# Varying a nanobody against L-rhamnose mutarotase

Our target was L-rhamnose mutarotase from Acidobacteriota: MPRYAFKLRIKPEAVEEYEIEHKRVWPELLAKLKSVGISDYSIFRRGQDLTLVLRVDDFDRAWDELDRDPVNQKWQQFMGRLFEPVPDQHNGERFAMLQEVFYLE

Here is the starting nanobody, numbered sequentially rather than by an antibody scheme: EVKLVESGGGLVQPGGSLRLSCAASGFAVSTVINGWYRQTPGKQRDLVADIGRSGSTEYGDSVKGRFTISRDNTKNTVYLQMNSLKPEDTAVYYCARIDTNYLAPEIYWGQGTQVTVSS

Co-folded model of the target and the binder:
Amino acid sequence: MPRYAFKLRIKPEAVEEYEIEHKRVWPELLAKLKSVGISDYSIFRRGQDLTLVLRVDDFDRAWDELDRDPVNQKWQQFMGRLFEPVPDQHNGERFAMLQEVFYLE
Amino acid sequence: EVKLVESGGGLVQPGGSLRLSCAASGFAVSTVINGWYRQTPGKQRDLVADIGRSGSTEYGDSVKGRFTISRDNTKNTVYLQMNSLKPEDTAVYYCARIDTNYLAPEIYWGQGTQVTVSS
Repeated sequence: MPRYAFKLRIKPEAVEEYEIEHKRVWPELLAKLKSVGISDYSIFRRGQDLTLVLRVDDFDRAWDELDRDPVNQKWQQFMGRLFEPVPDQHNGERFAMLQEVFYLE
Repeated sequence: EVKLVESGGGLVQPGGSLRLSCAASGFAVSTVINGWYRQTPGKQRDLVADIGRSGSTEYGDSVKGRFTISRDNTKNTVYLQMNSLKPEDTAVYYCARIDTNYLAPEIYWGQGTQVTVSS
């Protein structure tokens, strides 16, 4: 199962709220994430910078399903106000994706 | 600048077919979810069909089996093939881009094209 990693950036004043809400992610959203095949999903933070790492067989298909899902749409609207642009995200990218350059099982 | 331009609407008899086109500019249709919605006077816009980044598709219950959404990435265009048309399919059809930008999710709409099914 492939791994994917991408970056997000939170507003400096939003760090505390971001961490609080990720300790109580909605149960319906967690179920949806699992239902689209996502596993081993971790979010790491340093200051304003987030690195998200996960496993899924088809990233684009999983995110198409998430983007259509009403629960995920509400979560994105709720959380979207906490984010600011990632400086090196390319035009047209859904996320600032990281390239995997090493893996040891 | 994001633009969506619909074409292909018109008057058709019941049982007929039409093909709607949505020419997109300012983004690549392969990077977003694109769809068709329809609206009758006094009602909200209802999903007709969409096609995602992976090529996966969804359809409204009333059009399944009769309508087909597709996309041509080289022409940056999304199509809706409408077969076995019924009077209840009469509506303004809108092309839409669902921008799932996590900063500010929004839907971009075309101006719409009229489809009328009547004898």

Every structure and every verdict on binding came from computation, and none from measurement.

## 1. Glutamate 58 to arginine

Glutamate 58 to arginine, in the binder's CDR2: predicted binding went up from the start. Both side chains rested against the target's Arg68, and the change put two positive charges close together, so the contacts did not explain the gain. Perhaps losing a negative charge suited a site rich in aspartates. We kept Arg58.

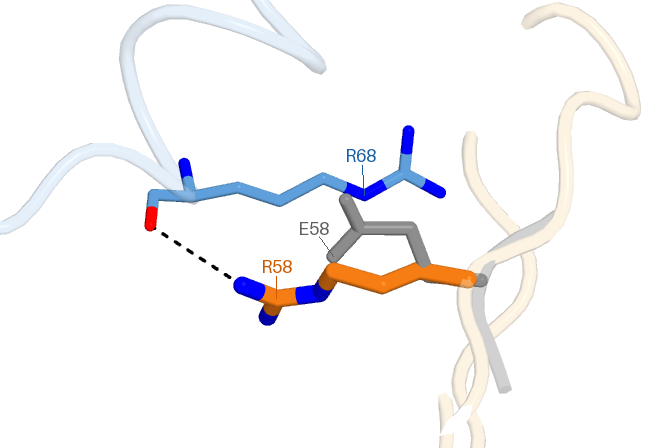
Glutamate 58 (gray) to arginine (orange), with the target's Arg68 in blue. Only one of the repeated predictions is pictured each time, with dashes for its possible hydrogen bonds; the text follows the consensus of the predictions, so the two can differ.

## 2. Glycine 52 to glutamine

The glycine 52 to glutamine mutant was predicted to bind far less strongly than the best design so far. This CDR2 glycine had only grazed the target's Asp64 and Arg68, and the mutant could not be placed reliably on the target. Probably there was too little room for a long side chain. Gly52 stayed.

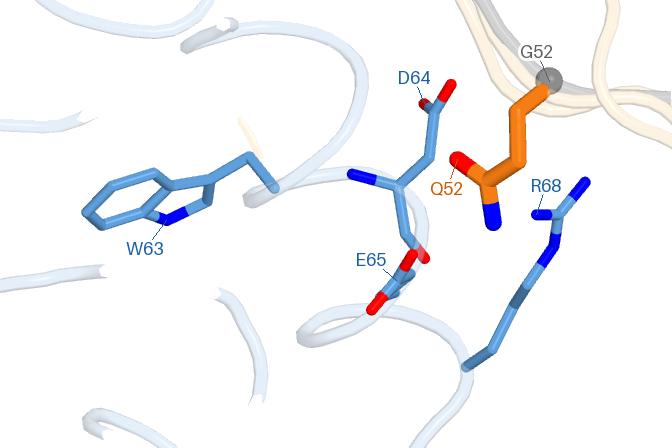
Glycine 52 to glutamine, laid onto the earlier design's pose, with the target's Trp63, Asp64, Glu65 and Arg68.

## 3. Isoleucine 33 to valine

The computed outcome of isoleucine 33 to valine, in CDR1, was essentially no difference. Valine leaned on the target's Asp64, as isoleucine had. Elsewhere, the binder's Asp50 and Ile98 gained packing against the target's Arg68 and Asp67 respectively, while the binder's Asp99 approached the like-charged Asp67. Those effects may have cancelled, and we stayed with isoleucine.

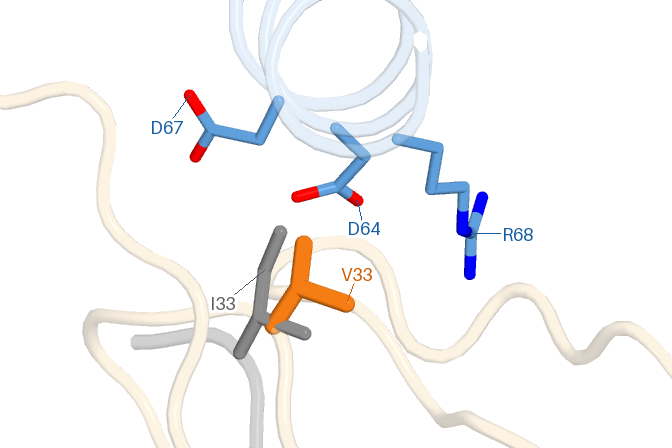
Isoleucine 33 to valine, with the target's Asp64, Asp67 and Arg68.

## 4. Arginine 58 to glycine

Given arginine 58 to glycine, the mutant was expected to fall far short of the best design so far. Arginine had lain against the target's Arg68; without it, no dependable binding arrangement emerged. Remember that glutamate had made that contact too, which suggests that having a long side chain mattered more than its charge. Arg58 remained.

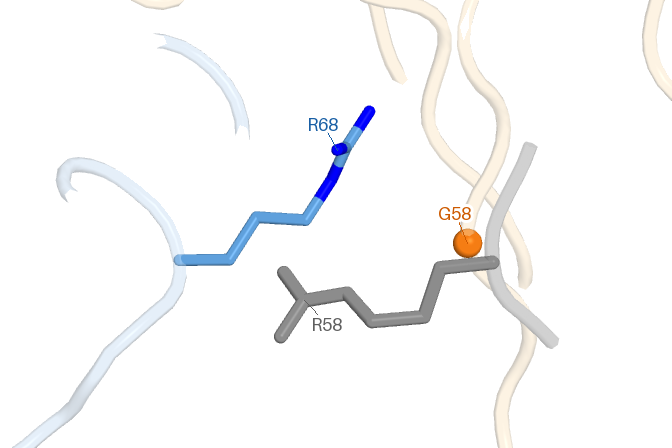
Arginine 58 to glycine, with the target's Arg68.

## 5. Isoleucine 33 to leucine

Once isoleucine 33 to leucine was introduced, the nanobody became a tighter binder in the prediction. Packing moved along the target's helix from Asp64 to Asp67 and Arg68, plausibly because leucine branches farther from the backbone.

Now notice the neighbours. The binder's Arg53 traded salt bridges with the target's Asp64 and Asp67 for a hydrogen bond to the Gly92 backbone and contact with Arg94, while the binder's Ser56 gained a hydrogen bond to Asp64. We carried Leu33 forward.

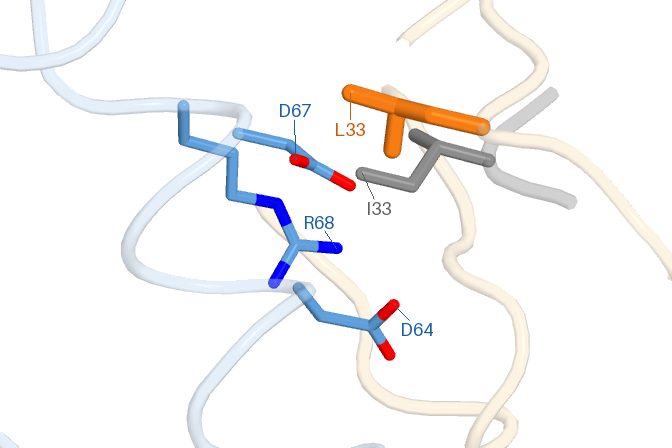
Isoleucine 33 to leucine, with the target's Asp64, Asp67 and Arg68.

## 6. Leucine 103 to serine

Leucine 103 to serine, in CDR3: predicted binding went down. Leucine had covered Phe83, Glu84 and Pro85 in a target loop, whereas serine merely brushed Gln76, Gln77 and Gly80. The binder's Tyr102 also lost its hydrogen bond to the target's Gln89. A small polar group presumably could not replace that hydrophobic packing. We held on to Leu103.

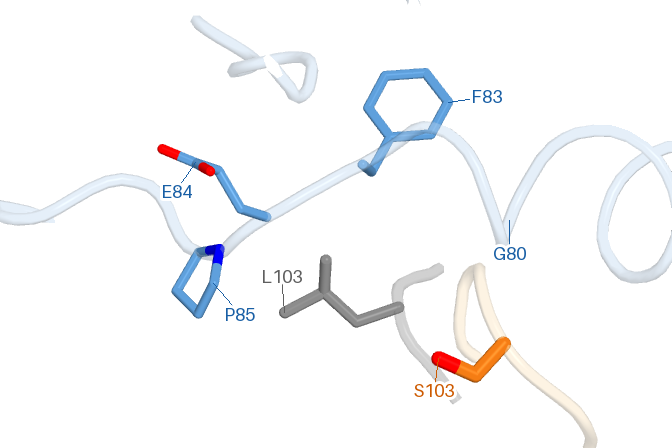
Leucine 103 to serine, with the target's Gly80, Phe83, Glu84 and Pro85.

## 7. Proline 105 to valine

The proline 105 to valine mutant was modelled as binding about as strongly as the best design so far. This CDR3 proline had touched the target's Gln77, and valine found no lasting partner. That contact apparently contributed little in this design, and the change was not taken up.

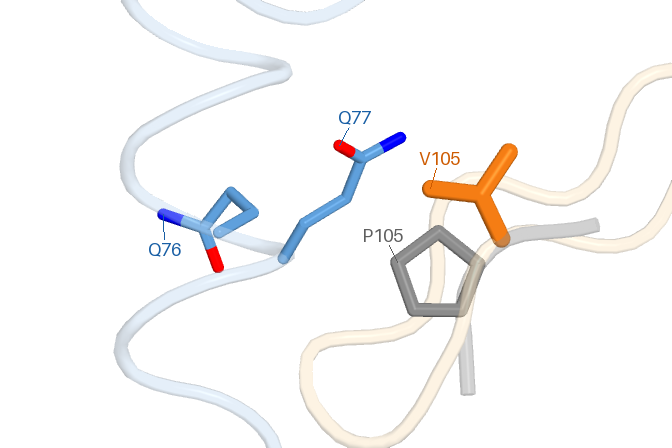
Proline 105 to valine, with the target's Gln76 and Gln77.

## 8. Serine 56 to glutamine

For serine 56 to glutamine, in CDR2, the predicted outcome was a large loss. Serine's hydroxyl had hydrogen-bonded to the target's Asp64 and Arg68. Glutamine kept the backbone bond to Arg68, but its side chain went to the target's Arg61 instead.

The binder's Arg53 also left the target's Gly92 for its earlier salt bridges, and the binder's Ser54 came off the target's Asp60. I would infer that glutamine was too long for this close network. Ser56 stayed.

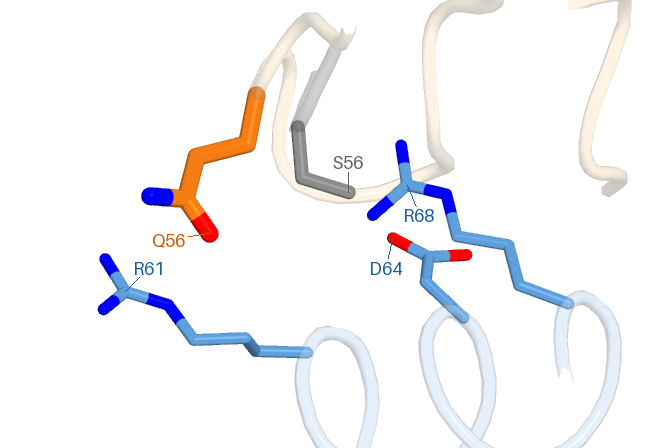
Serine 56 to glutamine, with the target's Arg61, Asp64 and Arg68.

## 9. Threonine 100 to valine and alanine 104 to glycine

Given threonine 100 to valine together with alanine 104 to glycine, the mutant was expected to surpass the best design so far. Valine kept threonine's packing against the target's Asp67 and added Gln73 and Gln76. Glycine skimmed the target's Gln76, Gln77 and Gly80, where alanine had made no consistent contact, and the binder's Tyr102 gained a hydrogen bond to the target's Val86 backbone.

CDR3 may have settled closer to the helix, though we cannot credit either change alone. Both went forward.

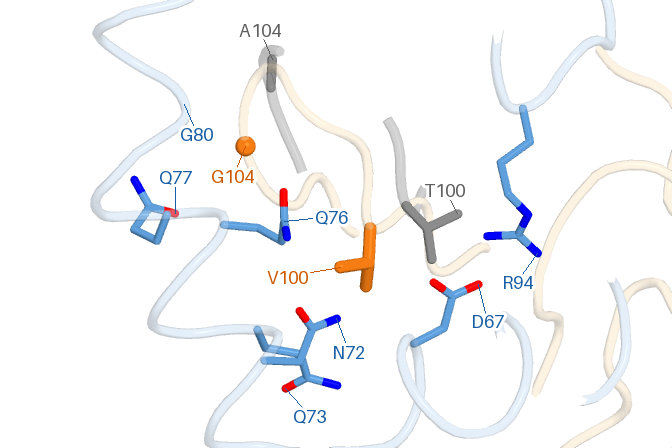
Threonine 100 to valine and alanine 104 to glycine, with target residues including Asp67, Gln73, Gln76, Gln77 and Gly80.

## 10. Glycine 104 to histidine

With glycine 104 to histidine in place, the nanobody was computed to be a much weaker binder. Histidine lost glycine's light touch on the target's Gln76, Gln77 and Gly80. The binder's Val100 also parted from Gln73 and Gln76, and its Tyr102 lost the bond to the target's Val86. The bulky ring likely held CDR3 away from the helix. We kept glycine.

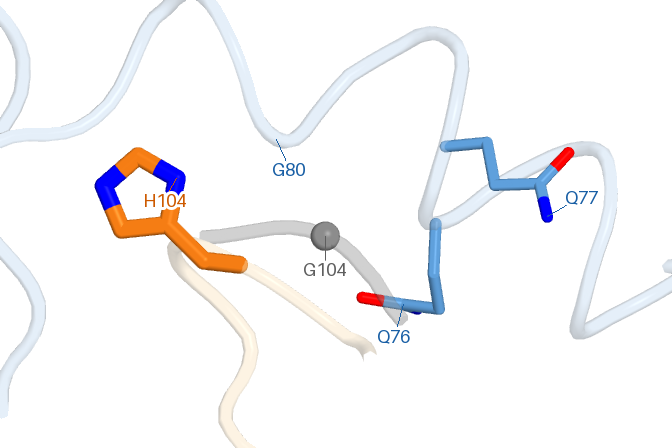
Glycine 104 to histidine, with the target's Gln76, Gln77 and Gly80.

## 11. Leucine 33 to isoleucine

Leucine 33 to isoleucine on the binder: predicted binding fell sharply. Isoleucine still met the target's Asp67 but exchanged Arg68 for Asp64. The binder's Arg53 regained its salt bridges and let go of the target's Gly92. Among the binder's other residues, Ser56 lost its bond to Asp64 and Val100 its contact with the target's Gln73.

So the branching of one side chain seemed to organize all three loops, and extra salt bridges did not compensate. Leu33 remained.

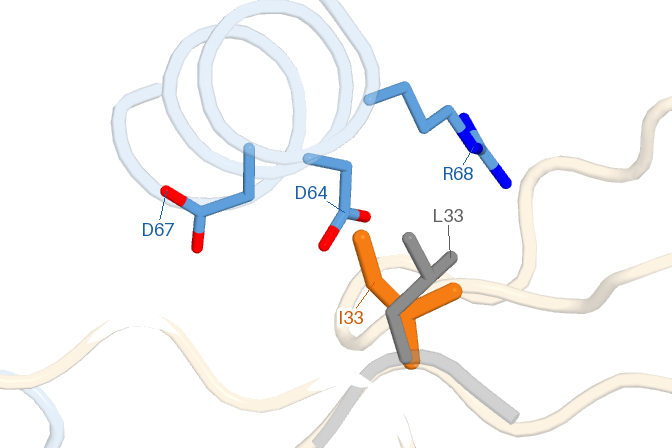
Leucine 33 to isoleucine, with the target's Asp64, Asp67 and Arg68.

## 12. Proline 105 to asparagine

The proline 105 to asparagine mutant was predicted to bind about as well as the best design so far. By now proline lay against the target's Gln73, Gln76 and Gln77. Asparagine packed only against Gln77, but hydrogen-bonded to the Gln73 backbone and, through its own backbone, to Gln77. It looked like an even trade, and proline stayed.

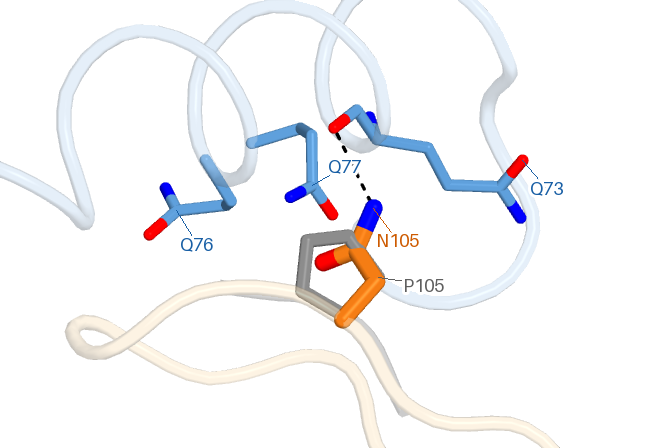
Proline 105 to asparagine, with the target's Gln73, Gln76 and Gln77.

## 13. Arginine 58 to lysine

The modelled effect of arginine 58 to lysine was negligible. Lysine still packed against the target's Arg68, without the close approach of like charges. That fits the idea that this position needed a long side chain, preferably positive, with no special role for arginine's guanidinium. We continued with Arg58.

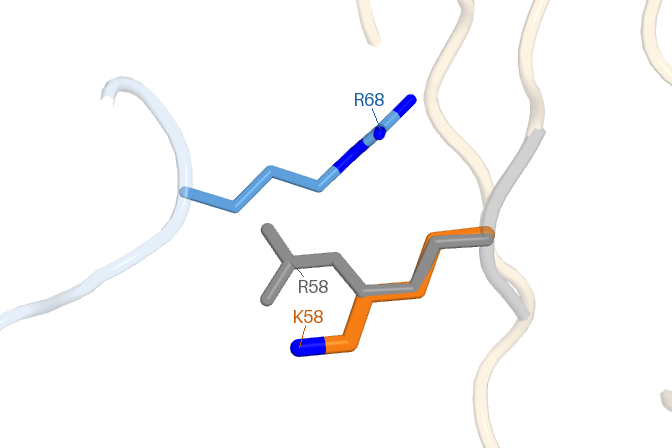
Arginine 58 to lysine, with the target's Arg68.

## 14. Aspartate 50 to glutamine

Given aspartate 50 to glutamine, in CDR2, binding was expected to fall far below that of the best design so far. Aspartate had formed a salt bridge with the target's Arg68. Glutamine preserved the packing but offered only a neutral hydrogen bond. The missing charge was the likely cause, although extra length may have contributed. Asp50 stayed.

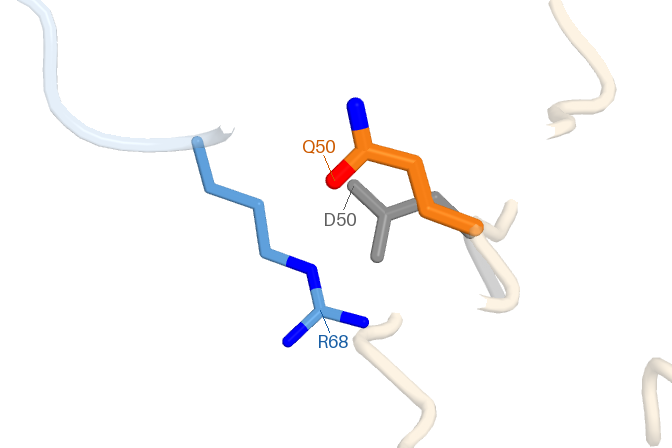
Aspartate 50 to glutamine, with the target's Arg68.

## 15. Proline 105 to valine

Once proline 105 to valine was introduced here, predicted binding tightened. Proline had touched the target's Gln73, Gln76 and Gln77. Valine sat against Gln73 and made a backbone hydrogen bond to Gln77, possibly using the amide hydrogen that proline lacks.

You will recall that this change was neutral in mutant 7. Val100 and Gly104 had arrived since, perhaps bringing the loop within reach. Asparagine had made a backbone bond too, without benefit, so valine's side chain probably mattered as well. We kept Val105.

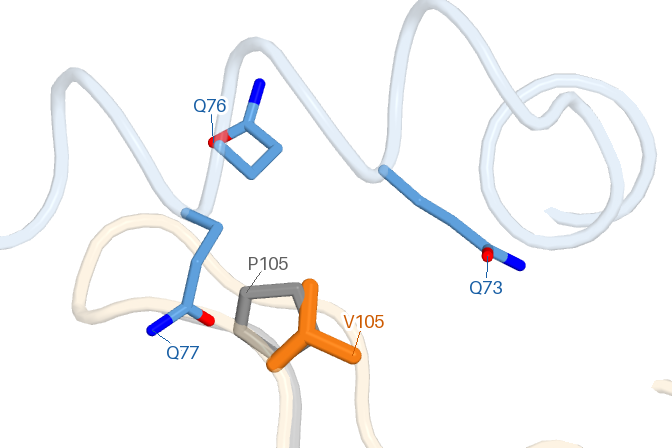
Proline 105 to valine, with the target's Gln73, Gln76 and Gln77.

## 16. Glycine 52 to alanine and serine 56 to threonine

Glycine 52 to alanine with serine 56 to threonine: predicted binding stayed about level. Alanine pressed against the target's Asp64, while threonine kept serine's bonds to Arg68 but lost the one to Asp64. The binder's Asp50 and Ser54 lost some packing, and its Arg53 lost a backbone bond to Asp64. These small additions seemed tolerable together, though one could have offset the other. Neither was kept.

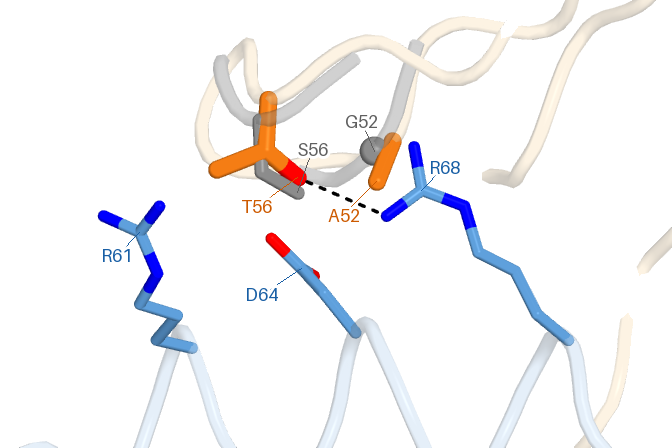
Glycine 52 to alanine and serine 56 to threonine, with the target's Arg61, Asp64 and Arg68.

## What this target wants

The best design overall was mutant 15, carrying Leu33, Arg58, Val100, Gly104 and Val105. Its interface was modelled with confidence, and its predicted binding was far better than the start's.

Here is its sequence: EVKLVESGGGLVQPGGSLRLSCAASGFAVSTVLNGWYRQTPGKQRDLVADIGRSGSTRYGDSVKGRFTISRDNTKNTVYLQMNSLKPEDTAVYYCARIDVNYLGVEIYWGQGTQVTVSS

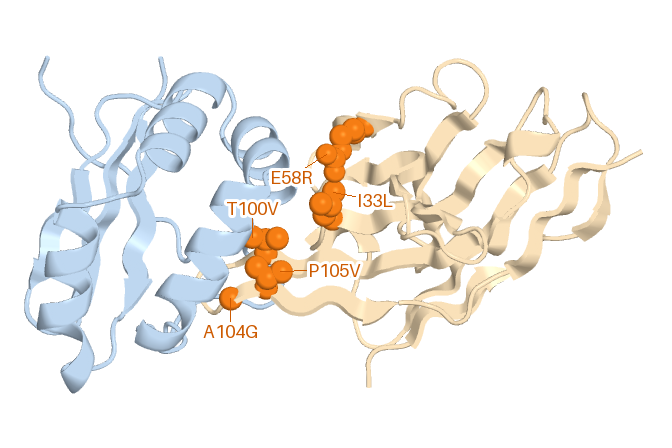
The final complex, with the target pale blue, the binder pale orange and side chains that differ from the start as orange spheres.

So what should you take home? Around the target's Asp64, Asp67 and Arg68, the predictions favored a binder with leucine at 33, negatively charged aspartate at 50, a small hydroxyl side chain at 56, and arginine or lysine at 58. The binder's Arg53 and Ser54 added hydrogen bonds but were never varied.

In CDR3, they favored hydrophobic Leu103 against the target's Phe83 loop. Beside it, the binder's Tyr102, also never varied, met the target's Leu8, Phe83, Pro85 and Phe95. Along the glutamine-rich helix, they preferred Val100 and Gly104 as a pair, and Val105 once that pair was present.

They argued against long or bulky side chains at binder positions 52, 56 and 104, beta-branching at 33, a neutral amide at 50, and cutting back the side chains at 58 or 103.